# Supplementary Note: Residue-Level Analysis of a Nanobody Interface on a PaaX-like Central Cas2-like Domain

## The target and its binding site

The target is the PaaX-like central Cas2-like domain of a transcriptional repressor from the Parcubacteria group. The sequence used may be one domain of a longer protein.

Target sequence: MLYRIDEIQLKKPTIWDKKWRLIMFDIPHNKKASRDALRAKLRQLDFYPLQKSVFVTPYPCEDEIDFIGSVFGVRSHILILSLPTFSEDGTWQNYFNLKKL

The binder is a nanobody, a single antibody domain that contacts its target through three loops (CDR1 to CDR3) and, here, through part of its framework as well.

Starting binder sequence: QVQLQESGGGLVQAGESLRLSCAASGGTLSTYVSGWFRQAPGKEREFVASILAGGGSTYAMDFVKGRFTISRDNSKNTLYLQMNSLKPEDTAVYYCAAFEGWRVGNSPGYEGYWGQGTQVTVSS

In silico complex, binder last:
Amino acid sequence: MLYRIDEIQLKKPTIWDKKWRLIMFDIPHNKKASRDALRAKLRQLDFYPLQKSVFVTPYPCEDEIDFIGSVFGVRSHILILSLPTFSEDGTWQNYFNLKKL
Amino acid sequence: QVQLQESGGGLVQAGESLRLSCAASGGTLSTYVSGWFRQAPGKEREFVASILAGGGSTYAMDFVKGRFTISRDNSKNTLYLQMNSLKPEDTAVYYCAAFEGWRVGNSPGYEGYWGQGTQVTVSS
């Protein structure tokens, strides 16, 4: 499996597995350029920004985040937390169009 | 392999405050990503707040933001949740958890360390 940083895309399964993936990072000041690049890439991939260093997606992303973190040299500063869906996640579901009308 | 023990739960009136504690042993809490989860009767366990390893950046879910504050005291190896302006819908068992490494996998509950839980009951 080969990735290129400028071509990487998330797989978006048609059936949601009912899990959220929070991408959290604490990147030191001396790696500010890499931190900014990581944030820009996450926004480009349609991750929803909850805070400057916290993003969320409903899609599987572990391989993609691992690759991106390696390219930017910040892999050790990134955590992916997998959460089940919960009753107050409506804003997230709306952003990703997961609710049915 | 860290061991976690929560305390500080109880019965309070709406609008009051509680501080939950999570004492860690067998490991240094500041080397983990740690946080609080809660589970109300008949509902799934839900994420409340987290604090990152090292520098300790925090995140709290919107449904508690401004009311709950997560913190860690490294000298006491203890995680806290300050819960202000409590509402009846905050009634739940609160769990602390700690997760190793930069990658936690798809199921933090399977690879994380969890406390036994402490009951918080908020009456109107």

Residues are numbered sequentially along each chain, not by an antibody scheme. All structures and all changes in binding below were computed with a structure prediction model; nothing was measured in the laboratory.

The site on the target is built around strands rich in greasy side chains, including L22, M24, L50, V54 and the run from L79 to L83. Polar and charged loops border them: D26 to H29 on one side, R75 to H77 on another. F86 and W92 add an aromatic patch. In the starting model, the binder's framework residues F37, F47, M61 and F63 covered much of the greasy surface, while CDR2 and CDR3 reached towards the loops.

Each candidate below was built on the incumbent, meaning the best design up to that point.

## CDR3 and the base of CDR1

The first candidate carried two neighbouring CDR3 substitutions, G101L and W102S. In the starting design, G101 only grazed the target's L79, while W102 lay against the target's R75. In terms of binding, the pair was predicted to be an improvement over the incumbent, and both changes were carried forward. L101 now rested on the target's D26 and H77, S102 touched S76 lightly, and the binder's F99 gained contact with L79. A likely reason is that leucine supplied a greasy side chain where glycine had none, though the two effects cannot be separated.

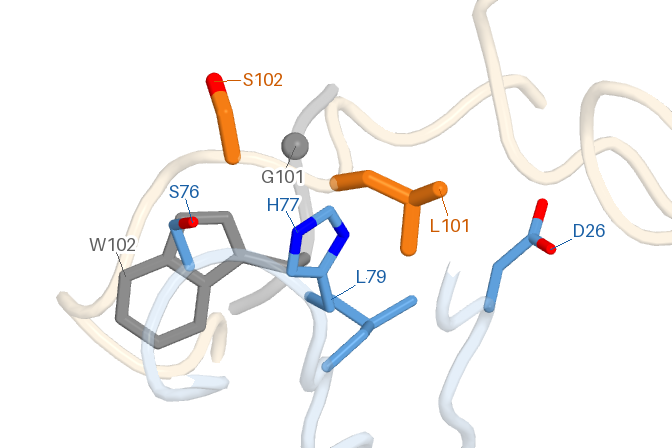
Close-up of G101L and W102S, with the old side chains in gray, the new ones in orange and the target's D26, S76, H77 and L79 in blue. Throughout, dashed lines are the polar contacts of just the one model drawn; the text goes by what most predictions agree on, which may be fewer bonds.

The next candidate combined N106R and Y110S, also in CDR3. N106 had packed against the target's I80, and Y110 had lightly touched S82 and P84. Predicted binding worsened, and the incumbent was kept. R106 made only slight contact with the target's E62, and S110 had no lasting contact at all. The pair probably cost the interface nonpolar and aromatic surface beside the strand, but neither change was tested alone.

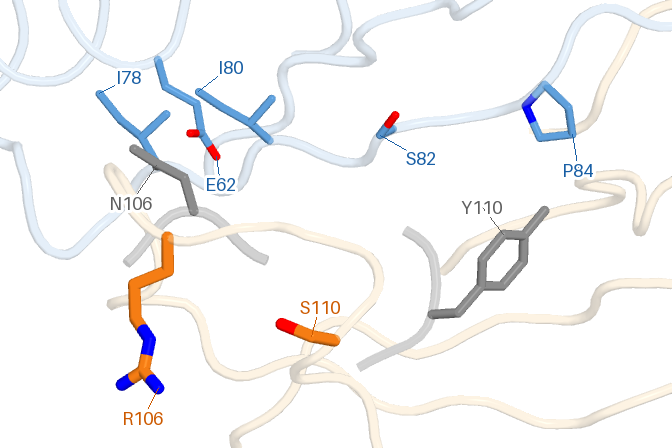
Close-up of N106R and Y110S near the target's E62, I78, I80, S82 and P84.

S34V was a single substitution at the base of CDR1, where S34 had no lasting contact with the target. With S34V, the overall complex was predicted to be more loosely bound, so the serine stayed. The model did not settle on a dependable pose for this candidate, so its contacts cannot be read. Valine is bulkier and less polar than serine, which may have disturbed the loop's surroundings, but no contact explains the result.

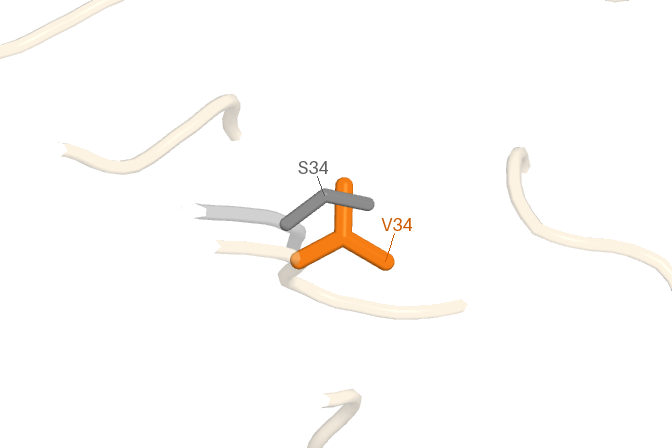
Close-up of S34V in CDR1, where no target residue lies close enough to be drawn.

E100Y and G105P came together in CDR3. E100 had brushed the target's L79, and G105 had brushed E62. In terms of binding, this candidate was predicted to be a step backward from the incumbent, and it was dropped. Y100 touched L79 no more firmly than the glutamate had, whereas P105 packed against I80. One possibility is that rigid proline suited the loop poorly at position 105 despite its new contact; the pairing leaves this open.

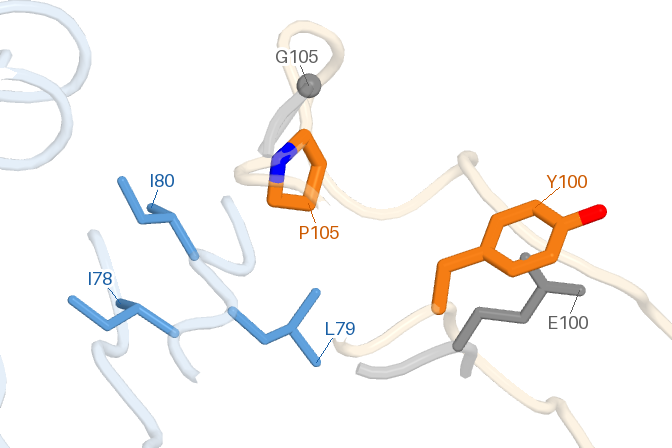
Close-up of E100Y and G105P near the target's I78, L79 and I80.

## CDR2 beside D26 and the neighbouring strand

G54R changed the middle of CDR2, where G54 had only grazed the target's D26. Predicted binding improved, and R54 joined the incumbent. The arginine packed on the target's D26 and P28, and its backbone formed a hydrogen bond to D26. Opposite charges offer the simplest explanation: a positive side chain suits a site next to an aspartate.

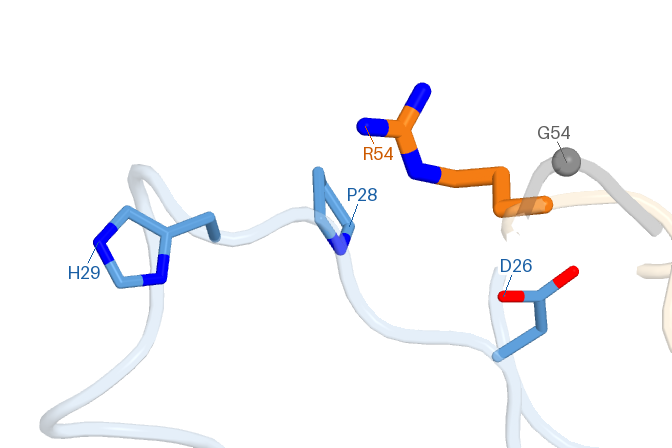
Close-up of G54R near the target's D26, P28 and H29.

Another candidate joined G55S in CDR2 to N106V in CDR3. G55 had no lasting target contact, while N106 lightly touched the target's I80, L81 and S82. With both substitutions, the overall complex was predicted to be more tightly bound, and both were kept. S55 formed hydrogen bonds to D26 through its backbone and its side chain. V106 touched only I80, and the binder's V104 lost its packing there. The new polar contacts with D26 probably helped, though the share due to each substitution is unknown.

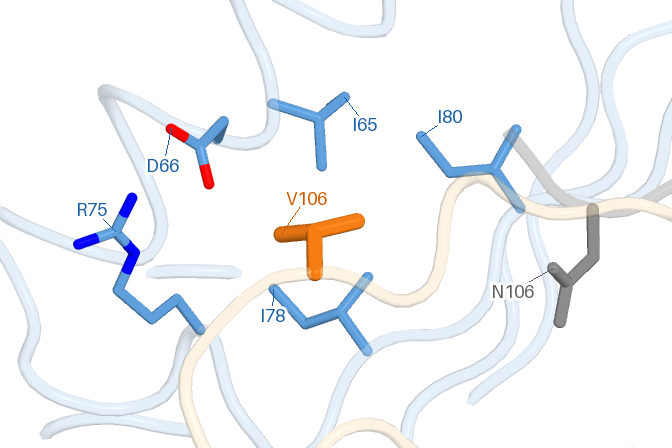
Close-up of N106V near the target's I65, D66, R75, I78 and I80.

T58S and Y59H altered the end of CDR2. The backbone of T58 had been hydrogen-bonded to the target's Q51, and Y59 had packed on L50, Q51 and V54. In terms of binding, the pair was predicted to be a long step backward from the incumbent, which stayed unchanged. S58 kept only a light touch on Q51, and H59 no longer reached V54. Nearby, the binder's L52 and S55 also lost contacts with D26. Histidine is smaller and more polar than tyrosine, so it probably covered the greasy patch less well.

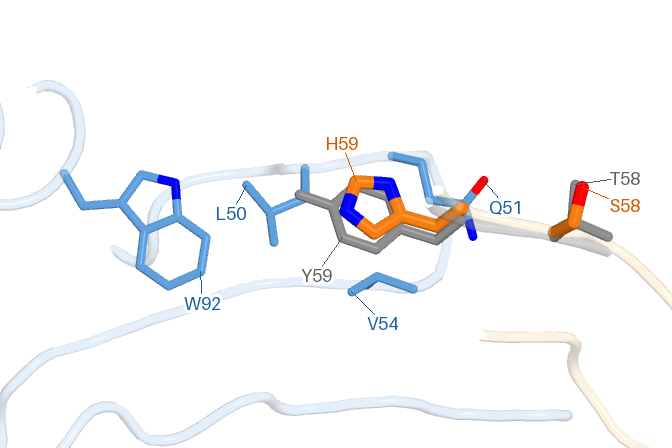
Close-up of T58S and Y59H near the target's L50, Q51, V54 and W92.

A53P was a single change in CDR2, at a residue whose backbone had been hydrogen-bonded to the target's D26. Predicted binding improved greatly, and P53 was carried forward. The hydrogen bond was gone, and the proline ring packed against D26 instead. Trading one contact for another does not explain so large a gain. Proline's rigidity may have helped hold the loop in a suitable shape.

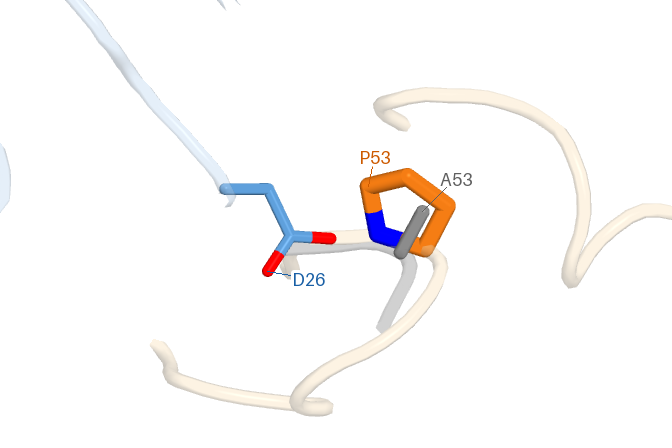
Close-up of A53P beside the target's D26.

## CDR3 and CDR2 around the two loops

L101V and V106A both shortened side chains in CDR3. L101 had packed on the target's H77, and V106 had lightly touched I80. With these two changes, the overall complex was predicted to be much more loosely bound, and the incumbent stood. V101 still packed on H77, but A106 lost its contact, even as the binder's R103 gained packing on R75. The loss of nonpolar bulk is a plausible cause, with no way to divide it between the two positions.

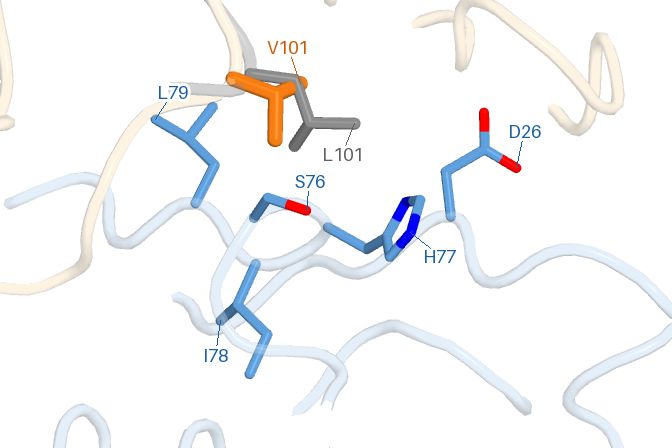
Close-up of L101V near the target's D26, S76, H77, I78 and L79.

R54F and Y59A returned to CDR2. R54 had formed a salt bridge and a backbone hydrogen bond with the target's D26, a side-chain hydrogen bond to the backbone of I27, and packing on P28. Y59 had packed on L50, Q51 and V54. In terms of binding, the pair was predicted to be a large step backward from the incumbent, and neither change was adopted. F54 kept the backbone hydrogen bond and packed on D26 but lost the salt bridge; A59 no longer reached L50. Lost charge pairing and lost aromatic bulk probably both mattered, in unknown proportion.

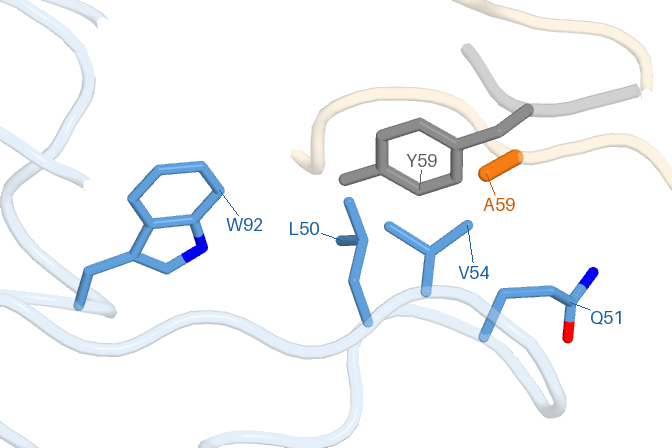
Close-up of Y59A near the target's L50, Q51, V54 and W92.

V104Q placed a polar side chain in CDR3, where V104 had lightly touched the target's D66 and R75. Predicted binding held about level, so the valine was retained. Q104 packed on E62, R75 and I80, a broader set of contacts that brought no predicted gain. The mixed surroundings, part charged and part greasy, may accept either kind of side chain.

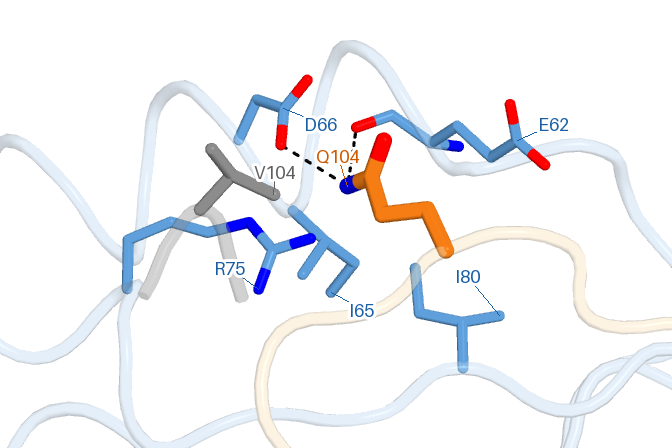
Close-up of V104Q near the target's E62, I65, D66, R75 and I80.

P53T and L101Y changed one residue in each loop. P53 had packed on the target's D26, and L101 on H77. With both in place, the overall complex was predicted to be much more loosely bound, and the incumbent was kept. T53 gained a side-chain hydrogen bond to D26, and Y101 spread over H77, I78 and L79, while the binder's R54 lost its packing on P28. The added contacts do not explain the decline. Tyrosine's extra size may have pushed the neighbouring loops out of place.

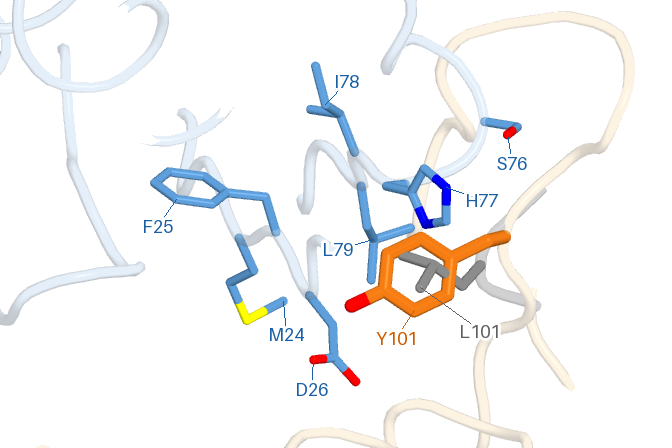
Close-up of L101Y near the target's M24, F25, D26, S76, H77, I78 and L79.

L52I exchanged one greasy CDR2 side chain for another of equal size but different shape. L52 had packed on the target's D26. In terms of binding, this was predicted to be a large step backward from the incumbent, so leucine remained. I52 still packed on D26, but the binder's S55 lost its side-chain hydrogen bond to that same aspartate. The branching of isoleucine may have shifted the loop slightly, since polarity and size hardly changed.

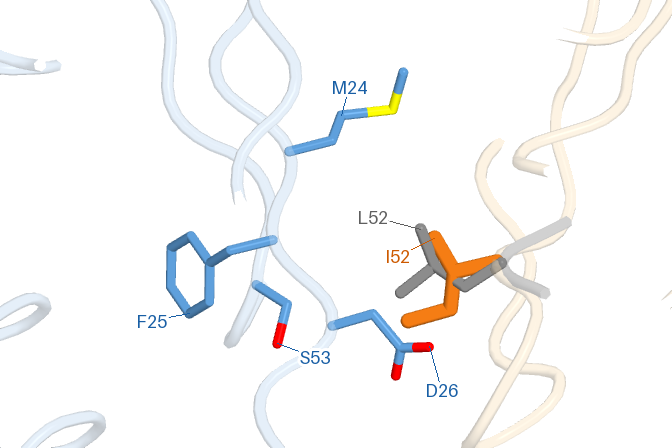
Close-up of L52I near the target's M24, F25, D26 and S53.

S55G and G109K came as a pair. S55 had held the target's D26 with backbone and side-chain hydrogen bonds, and G109 had lightly touched L81 and S82. Predicted binding worsened greatly, and the incumbent was unchanged. G55 and K109 both lacked lasting target contacts. The binder's S102 gained hydrogen bonds to R75 and I78, while E46 lost its packing on F86. Losing the serine's bonds to D26 is a likely contributor, but the lysine may have added to the harm.

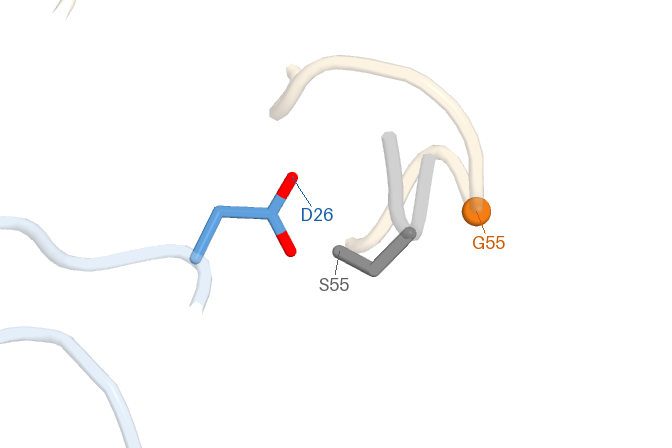
Close-up of S55G beside the target's D26.

## The end of CDR2 and the outer part of CDR3

S57T added a methyl group in CDR2, where S57 had lightly touched the target's Q51. With S57T, the overall complex was predicted to be about as tightly bound as before, and serine was kept. T57 brushed both Q51 and S53. The two side chains are similar in size and polarity, which fits the small effect.

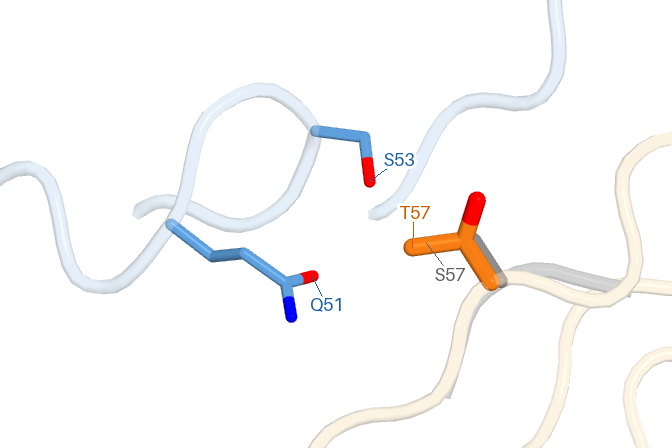
Close-up of S57T near the target's Q51 and S53.

G105L gave CDR3 a greasy side chain where G105 had lightly touched the target's I80. In terms of binding, it was predicted to be neither a gain nor a loss relative to the incumbent, and it was not carried forward. L105 packed on E62 and S82, and its backbone paired with that of I80. The binder's V104 gained packing on E62, but E46 lost its contact with F86. The greasy side chain had partly polar neighbours, which may have limited its value.

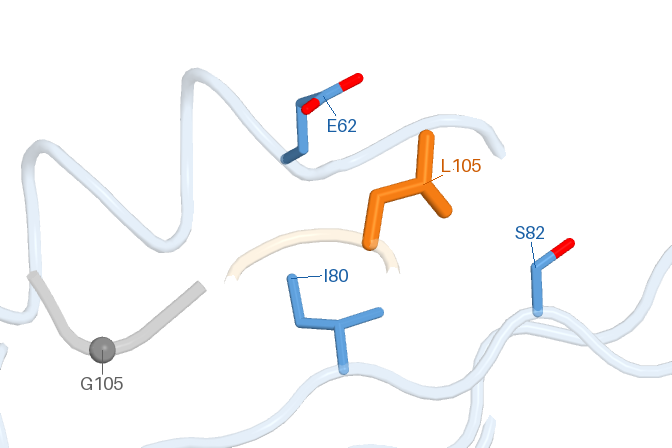
Close-up of G105L near the target's E62, I80 and S82.

Y59E and V106I linked the end of CDR2 with CDR3. Y59 had packed on the target's L50, Q51 and V54, and V106 had lightly touched I80. Predicted binding worsened sharply, and both original residues stayed. E59 still packed on L50 and V54 but lost Q51. I106 packed on L79 and formed backbone hydrogen bonds with I80 and S82. A negative charge against L50 and V54 is the likelier problem, although the pair was not separated.

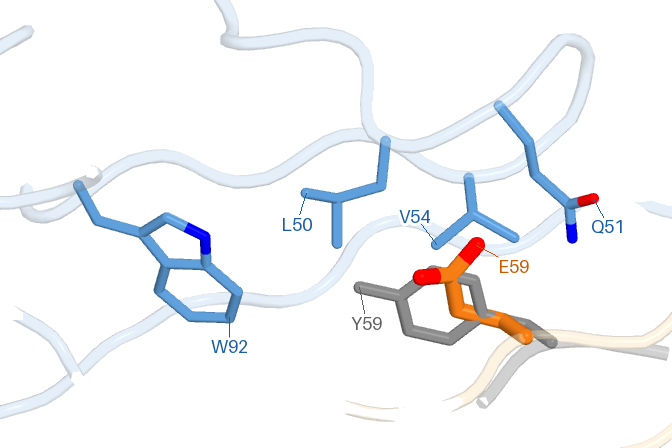
Close-up of Y59E near the target's L50, Q51, V54 and W92.

S50L and V104Y both introduced larger side chains. S50 had grazed the target's M24, and V104 had lightly touched D66 and R75. With both, the overall complex was predicted to be about as tightly bound as the incumbent, which was retained. L50 of the binder packed on M24, and Y104 packed on I65, D66, R75, I78 and I80, with a side-chain hydrogen bond to the backbone of R75. Elsewhere, the binder's E44, L52 and Y59 lost packing on P84, D26 and V54, respectively. These losses may have offset the new contacts.

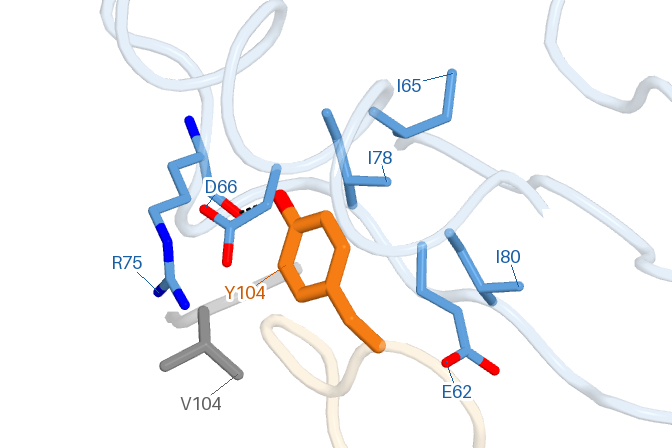
Close-up of V104Y near the target's E62, I65, D66, R75, I78 and I80.

P53Y and E100M again altered one residue in each loop. P53 had packed on the target's D26, and E100 had brushed L79. In terms of binding, this candidate was predicted to be a large step backward from the incumbent, and it was set aside. Y53 formed a backbone hydrogen bond to D26 in place of the packing, R54 of the binder packed on D26, and M100 lost its target contact. Tyrosine's bulk may have fitted poorly in this short loop, but the contacts do not settle the cause.

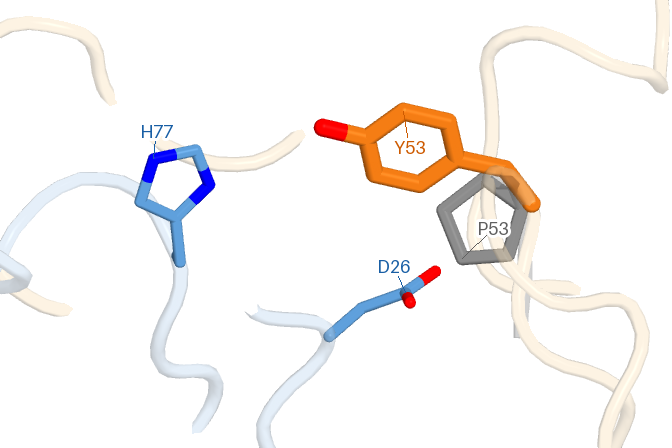
Close-up of P53Y near the target's D26 and H77.

## The assembled complex

The best design overall was the incumbent formed when A53P was added. It carried A53P, G54R, G55S, G101L, W102S and N106V, and its binding was predicted to be far better than that of the starting design.

Final binder sequence: QVQLQESGGGLVQAGESLRLSCAASGGTLSTYVSGWFRQAPGKEREFVASILPRSGSTYAMDFVKGRFTISRDNSKNTLYLQMNSLKPEDTAVYYCAAFELSRVGVSPGYEGYWGQGTQVTVSS

In its model, P53, R54 and S55 gathered around the target's D26, Y59 covered L50, Q51 and V54, and L101 rested on H77. The framework still covered L83, F86 and W92.

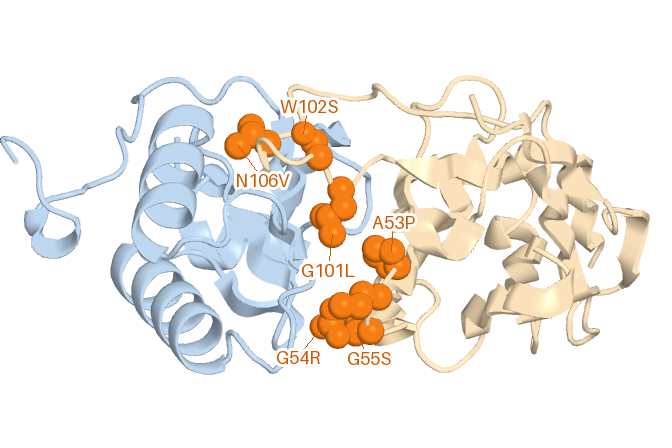
The whole final complex, with the target in pale blue, the binder in pale orange and the side chains that differ from the start shown as orange spheres.

## What this target wants from a binder

The predictions favor a CDR2 shaped around the target's D26. Position 54 favors arginine, whose positive charge suits the aspartate. Position 55 favors a small polar serine that can hydrogen-bond to it; both tests of this residue came with a second change, but they agree. Position 53 favors proline: it gave a large gain on its own, and the threonine and tyrosine candidates, each paired with another change, fared far worse. Position 52 favors leucine, since even isoleucine was costly.

Beside the strand, position 59 favors a large aromatic side chain against L50, Q51 and V54. Histidine, alanine and glutamate all accompanied large predicted losses, though never alone. In CDR3, position 101 favors leucine near H77, with valine and tyrosine both appearing in much weaker pairs. Position 106 appears to suit valine, on less certain evidence.

Some positions are tolerant. Position 104 accepted glutamine alone and tyrosine in a pair, position 57 accepted threonine, and position 105 accepted leucine, while proline there was part of a weaker pair.

The predictions advise against removing charge or hydrogen bonding near D26, placing small or charged side chains over the L50 and V54 patch, and changing S34 to valine. They also caution against counting contacts as gains in themselves: several candidates touched more of the target and were predicted to bind no better, or much worse.